The target is SsgA, a Streptomyces sporulation and cell division protein.

Target sequence: MSPVTLEQPTGARLIADDDQELAVTVTLRYSSGDPFAVQLLFPAWISLDGKKVTWTFARALLEEGLDTPAGMGNVHIRPYGPAHTAVEFHSAEGMAMIRFDSVALHHFLRRTYRVTEPGREALGPSLDRGLASLLDGA

Starting nanobody, numbered sequentially along its chain: EVQLVESGGGLVQPGGSLTLSCAASGSSISGYAMAWYRQAPGKKRELVAGINVAGNTAYADSVKGRFTISRDNAKNSVYLQMNSLRAEDTAVYYCAVFNLSTFKSSHWGQGTLVTVSS

The predicted pose of the binder on its target:
């Protein structure tokens, strides 16, 4: 059985130095083949070789981060004012931050729940693969 | 270590055009993402445009459709074509290496002044 995949092109802001912002379109992606995780797909210009750059993290982390600061490993998600949400990626080089409209992230999550209900993720291809996806998500 | 020098700034009337150049030396820029920034008096430096190794581009909303960033790796240079210039485009323009892992820039040039005035 082929996995179901959702993609949602979403406006976002890359947060640079000194509160400077660069508008981009980031594609939110979810697949029933990796039911514990969500992905942010960045425009080709973000990468050195023009290939897409992807951030992968737990769907549960996104759900929590919309309401209260949440972090697991390299990915931290938190409310950013009344209408926005920040997604941060921490690496040895520093921290990268993307800001989204919270409504867009809520909409995406609701669509993913129609594909795989929260709590039913382990009914997929295997328990071991599902657990690996959760551990890889942060 | 790469060193960047901007040029091509000057006085131009509103609605005019200007091409800025960023000449790199010390190392090739072919492996780096590059960006143009600007800083108006009394304001913070703002990101204007970026270009990756493959030539894909992105722009700040304030300049989209008016400015074009490009690169010529054979000349080790980056360019900013500025059209339909407005008074609010008056600033010192800087070229920099853009870090795709943090969205921050480095190896700043000295800058070149663009004045848009009647």
């Amino acid at each position: 059985m082929s996995p179901v995949t959702l993609e949602q092109p979403t406006g976002a802001r890359l947060i640079a130095d000194d509160d400077q912002e660069l508008a981009v379109t980031v594609t939110l992606r979810y697949s029933s083949g990796d039911p514990f995780a969500v992905q942010l797909l960045f425009p080709a210009w973000i990468s050195l070789d023009g290939k897409k750059v992807t951030w992968t993290f737990a769907r549960a982390l996104l759900e929590e981060g919309l309401d209260t600061p949440a972090g697991m490993g390299n990915v931290h998600i938190r409310p950013y004012g009344p209408a926005h949400t920040a997604v941060e990626f921490h690496s040895a080089e520093g921290m990268a931050m993307i800001r989204f409209d919270s409504v867009a992230l809520h909409h995406f999550l609701r669509r993913t729940y129609r594909v795989t209900e929260p709590g039913r993720e382990a009914l997929g291809p295997s328990l071991d693969r599902g657990l690996a996806s959760l551990l890889d998500g942060a | 270590e790469v060193q960047l020098v901007e040029s091509g700034g000057g006085l131009v009337q509103p609605g005019g055009s200007l091409t800025l150049s960023c000449a790199a030396s010390g190392s090739s820029i072919s492996g780096y993402a590059m960006a143009w920034y600007r800083q108006a008096p009394g304001k913070k430096r703002e990101l204007v445009a970026g270009i990756n190794v493959a030539g894909n581009t992105a722009y700040a909303d304030s300049v989209k459709g008016r400015f074009t960033i490009s690169r010529d790796n054979a000349k080790n240079s980056v360019y900013l074509q500025m059209n339909s210039l407005r008074a609010e485009d008056t600033a010192v323009y800087y070229c920099a290496v853009f870090n795709l892992s943090t969205f921050k820039s480095s190896h700043w040039g000295q800058g070149t002044l663009v004045t848009v005035s009647s």

All structures and changes in binding described here come from computation, and none has been measured.

The first design makes the swap F103L in the binder's CDR3, and predicted binding is weaker. Phe103 rests against the target's Leu14, Ala96 and Ile98, whereas the leucine variant cannot be placed reliably on the target. With the loop as it stands, the smaller side chain may fill this hydrophobic patch too poorly. The starting sequence remains the incumbent, the best design so far.

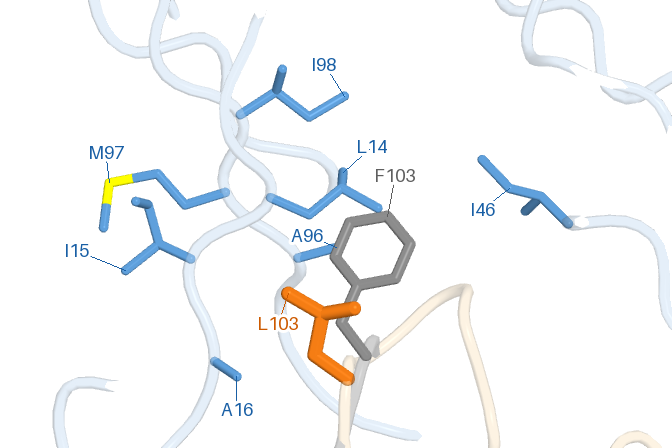
F103L, with the old side chain gray, the new one orange and target residues, including Leu14, Ala96 and Ile98, blue. The close-ups each come from a single predicted structure, whose polar contacts are dashed; the discussion ignores those that don't recur across predictions.

The swap L100P, also in CDR3, comes out ahead in the prediction. Leu100 touches the target's Ile46, Ser47 and Leu48, and proline keeps only the Ser47 and Leu48 contacts. Elsewhere, binder Asn52 gains contact with Leu48, while binder Arg45 loses a backbone hydrogen bond to target Gln20. Proline restricts the backbone, so it may hold the loop in a useful shape. This design becomes the incumbent.

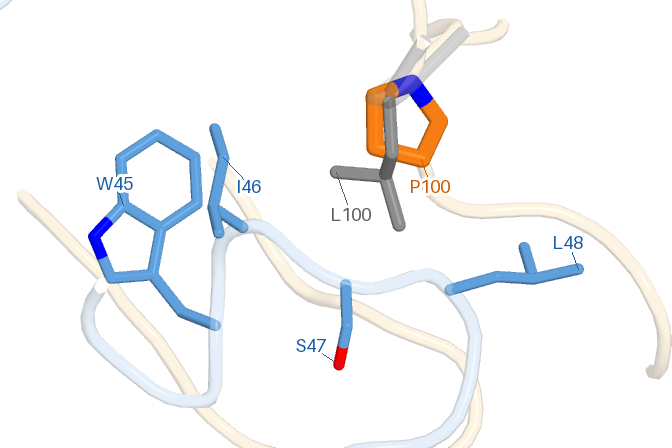
L100P beside target Trp45, Ile46, Ser47 and Leu48.

With S101F at the neighboring position, the modelled interaction gets weaker. Ser101 hydrogen-bonds to Glu93 in a target loop. Phenylalanine still touches Glu93 but has no hydroxyl to offer it, and binder Asn52 loses its contact with target Leu48. In this setting the ring seems to give up a polar bond without finding a hydrophobic partner, and Ser101 stays.

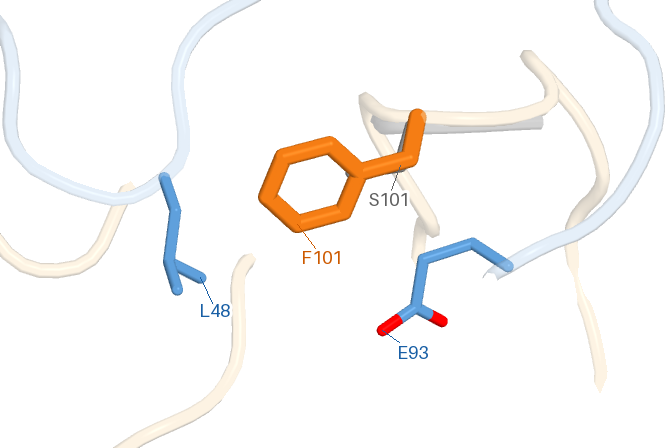
S101F with target Leu48 and Glu93.

The next design pairs V53T and T57Y in CDR2, and predicted binding is improved. Like valine, Thr53 lies against target Leu48 and shares a backbone hydrogen bond with it, but its hydroxyl adds a bond to the Leu48 backbone. Position 57 only grazes target Trp45, before and after. The added bond is a plausible cause, although the effects of the swaps are not separated. Both are carried forward.

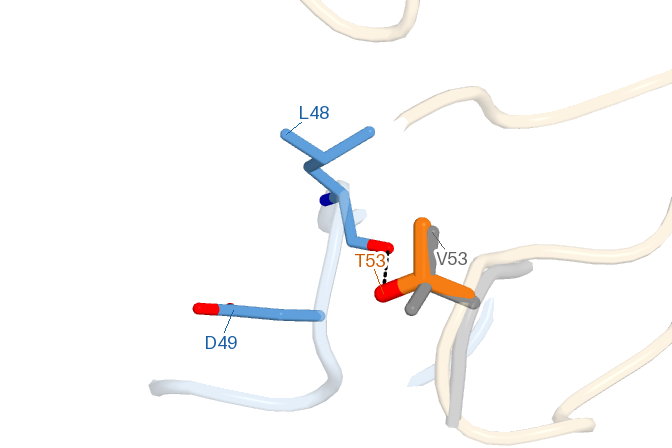
V53T beside target Leu48 and Asp49.

Combining Y57A with S101F is computed to be unfavorable. Alanine, like tyrosine, makes only slight contact with target Trp45, while Phe101 again forfeits the hydrogen bond to target Glu93. That loss could account for the result, leaving the effect of the alanine unknown. Neither swap is kept.

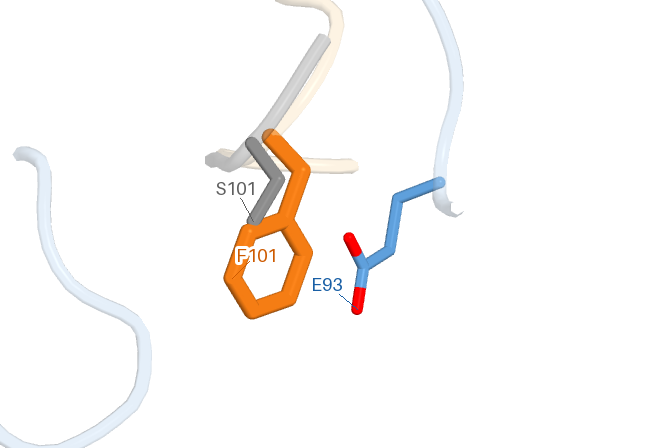
S101F next to target Glu93.

Predicted binding is reduced by A58P, at the end of CDR2. Both alanine and proline sit against target Trp45, and binder Phe103 even gains a contact with target Ile46. The contacts do not explain the loss, though proline may strain the backbone here. The incumbent keeps Ala58.

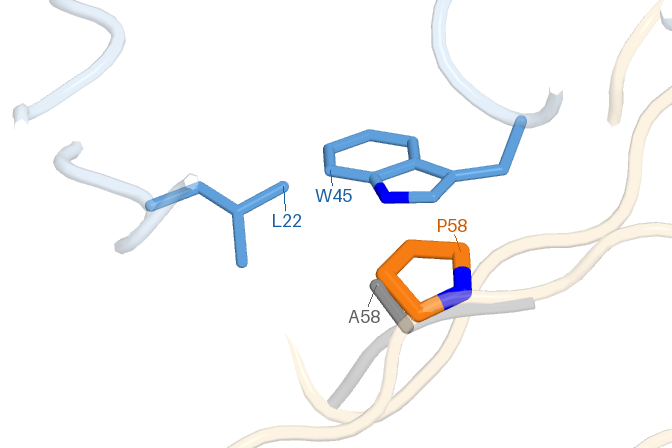
A58P with target Leu22 and Trp45.

The CDR3 swap N99R leaves predicted binding essentially unchanged. Asn99 only brushes target Glu93, and arginine finds no lasting partner on the target. A positive charge near an acidic residue does not guarantee a salt bridge. The incumbent stands.

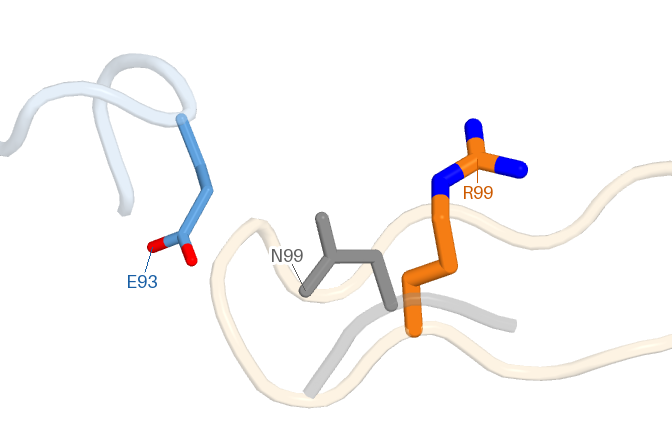
N99R and target Glu93.

A design carrying Y57V in CDR2 comes out about level in the prediction. Either side chain merely skims target Trp45, so the aromatic ring appears dispensable. This hints that Thr53 mattered more in the earlier pair, without proving it. Tyr57 is retained.

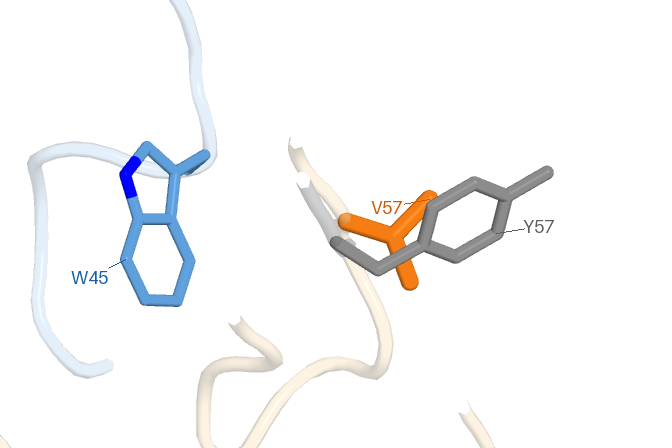
Y57V and target Trp45.

With K104F in CDR3, predicted binding is much weaker. In the incumbent, Lys104 lies against target Asp17 and forms a salt bridge with it. Phenylalanine cannot pair with that charge, which may be why the variant has no dependable modelled position on the target. The swap is dropped.

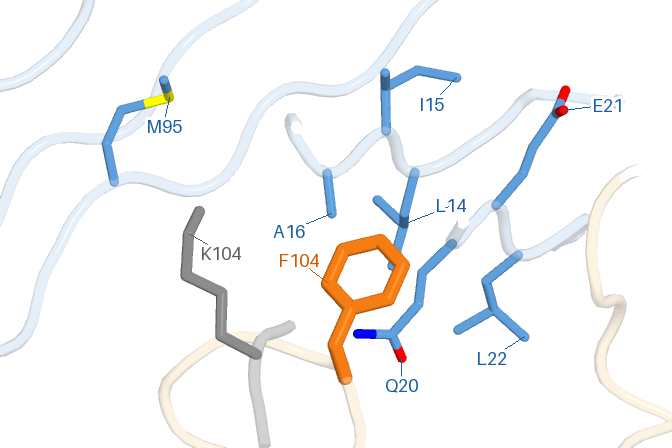
K104F with target residues including Leu14, Ala16, Gln20 and Leu22.

Together, A54F in CDR2 and T102V in CDR3 come out far behind in the prediction. Ala54 had touched target Asp49, and Thr102 had touched target Glu93 and Gly94, but the new complex is too uncertain to assign contacts. A bulky ring beside Asp49 or the loss of a hydroxyl beside Glu93 could each suit these acidic loops poorly. Neither swap can be singled out, and both are discarded.

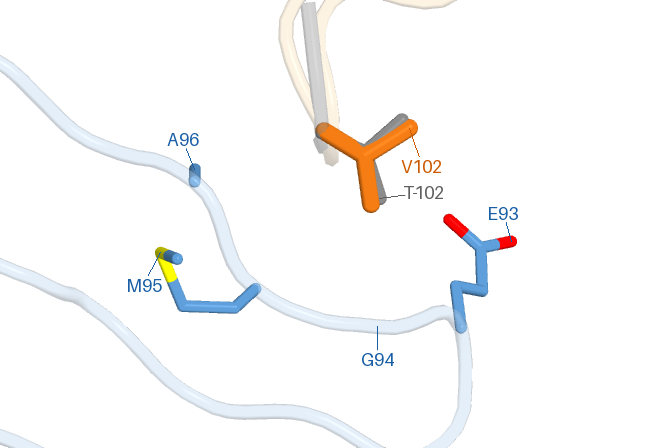
T102V with target Glu93, Gly94, Met95 and Ala96.

The next design combines S101F and F103L in CDR3, and the modelled interaction gets stronger. Position 101 leaves target Glu93, forms a backbone-to-backbone hydrogen bond with Ile46, and settles among the target's Ile46, Phe89 and Ala96. Position 103, previously against target Leu14, Trp55, Ala96 and Met97, now meets Leu14, Ala16, Gln20 and Glu21. The binder's framework Leu47 gains a backbone hydrogen bond to Gln20, while its Ala54, Pro100 and Lys104 lose their packing with target Asp49, Leu48 and Asp17, respectively.

Each swap was unfavorable alone in an earlier incumbent. Together they appear to rearrange the loop, with the smaller Leu103 making room near Ala96 for the ring of Phe101. The pair is carried forward.

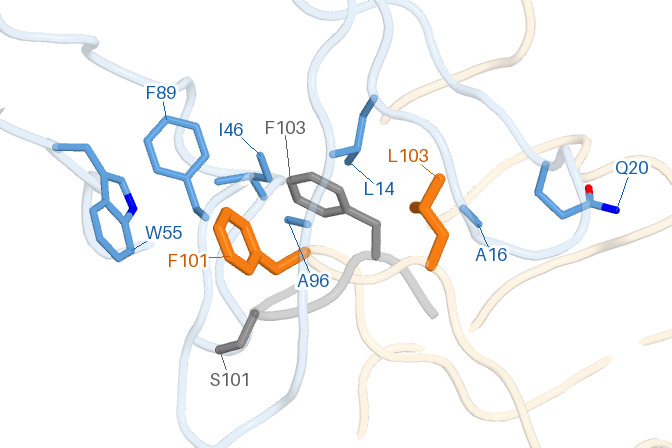
S101F and F103L among target residues including Leu14, Ala16, Ile46, Phe89 and Ala96.

On this new incumbent, A58P is computed to be unfavorable. Proline keeps alanine's contact with target Trp45 and adds Leu22, while binder Leu103 loses target Glu21. A second loss in a different background suggests that proline's constrained backbone fits poorly here. Ala58 stays.

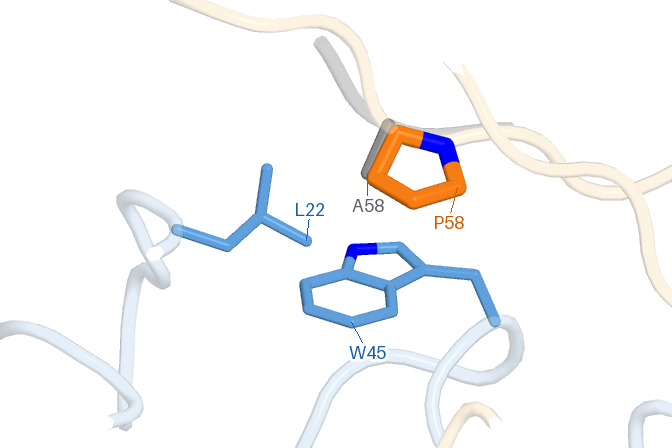
A58P beside target Leu22 and Trp45.

Making Y57T and P100L together restores two starting residues, and predicted binding is greatly reduced. Position 57 stays at the fringe of target Trp45. Leu100 touches Trp45 in place of proline's partners, target Ile46 and Ser47. Binder Phe101 loses its backbone bond to Ile46, and binder Tyr37 and Leu103 lose contact with target Gln20 and Glu21, respectively. This fits the idea that Pro100 organizes CDR3, though Y57T may contribute. The incumbent is kept.

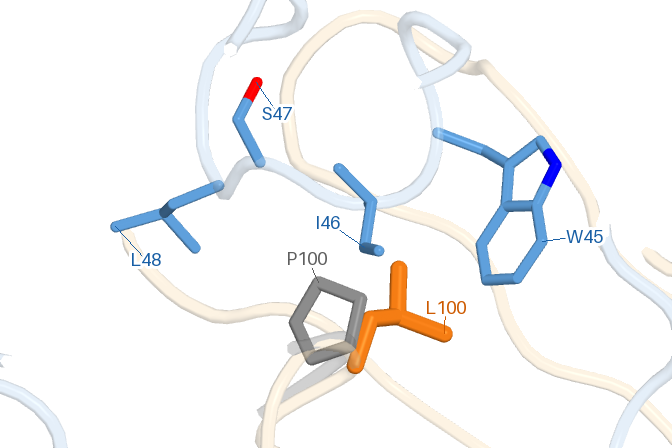
P100L with target Trp45, Ile46, Ser47 and Leu48.

Predicted binding is stronger with F98W, near the start of CDR3. Phe98 has no persistent target contact in the incumbent, whereas tryptophan reaches both Leu22 on a target strand and Trp45 on a target helix. Binder Phe101 also gains contacts with target Ser91, Gly94 and Met95. The larger ring probably fills space that phenylalanine leaves open, and this design becomes the incumbent.

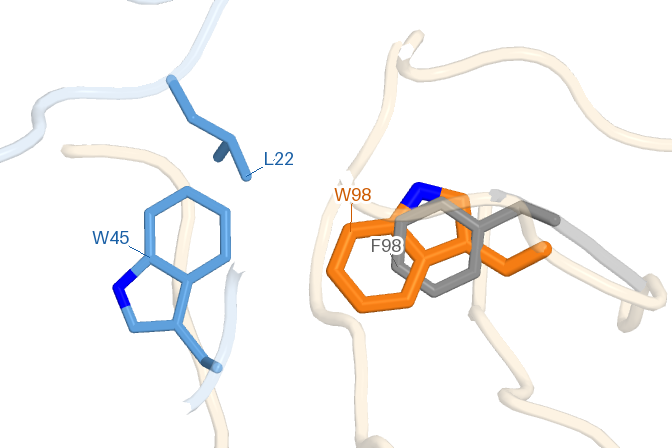
F98W with target Leu22 and Trp45.

The CDR3 swap L103I is computed to be roughly neutral. Both isomers touch the target's Leu14, Ala16 and Glu21, and isoleucine exchanges Leu22 for Ile15 and Gln20. This strand surface seems to accept either branching pattern, and Leu103 is retained.

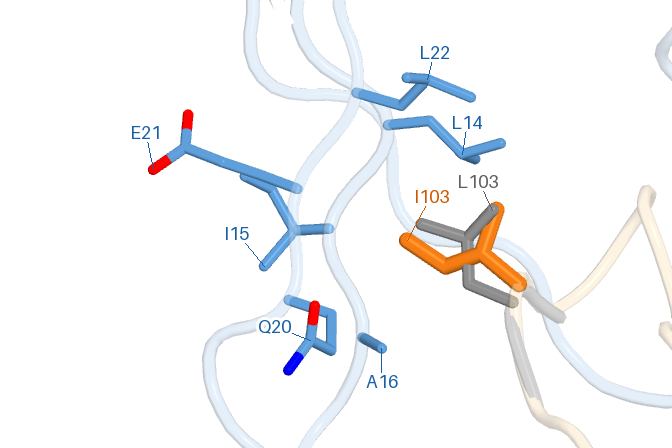
L103I with target Leu14, Ile15, Ala16, Gln20, Glu21 and Leu22.

The best design overall carries V53T, T57Y, F98W, L100P, S101F and F103L, and it comes out far ahead of the starting nanobody in the prediction.

Final sequence: EVQLVESGGGLVQPGGSLTLSCAASGSSISGYAMAWYRQAPGKKRELVAGINTAGNYAYADSVKGRFTISRDNAKNSVYLQMNSLRAEDTAVYYCAVWNPFTLKSSHWGQGTLVTVSS

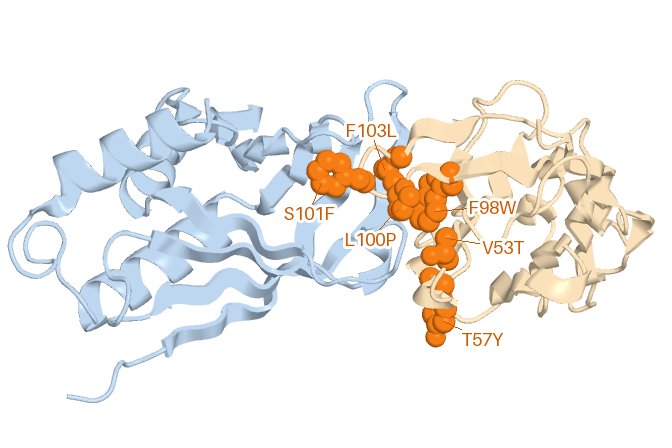
The final complex, with the target pale blue, the binder pale orange and the side chains that differ from the start as orange spheres.

Against SsgA, the predictions favor a largely hydrophobic CDR3 surface: tryptophan at 98 to span target Leu22 and Trp45, proline at 100 against Trp45 and Ile46, and phenylalanine at 101 near Ala96, its backbone bonded to Ile46. That phenylalanine is favored only alongside a smaller aliphatic residue at 103, either leucine or isoleucine, which covers target Leu14 and Ala16.

In CDR2, the favored design uses the small polar residues Asn52 and Thr53 to hydrogen-bond to the target backbone at Ala44, Ser47 and Leu48. Binder Asn56 and Ala58 lie against Trp45, while position 57 accepts tyrosine or valine. The framework also takes part, with salt bridges from Lys44 to target Asp19 and from Asp61 to target Arg13, and backbone bonds from Arg45 and Leu47 to target Gln20, although these positions were not varied.

The predictions disfavor proline at 58, either S101F or F103L alone, and the pairs A54F with T102V and Y57T with P100L. They also disfavor phenylalanine at 104, at least while the lysine there pairs with target Asp17.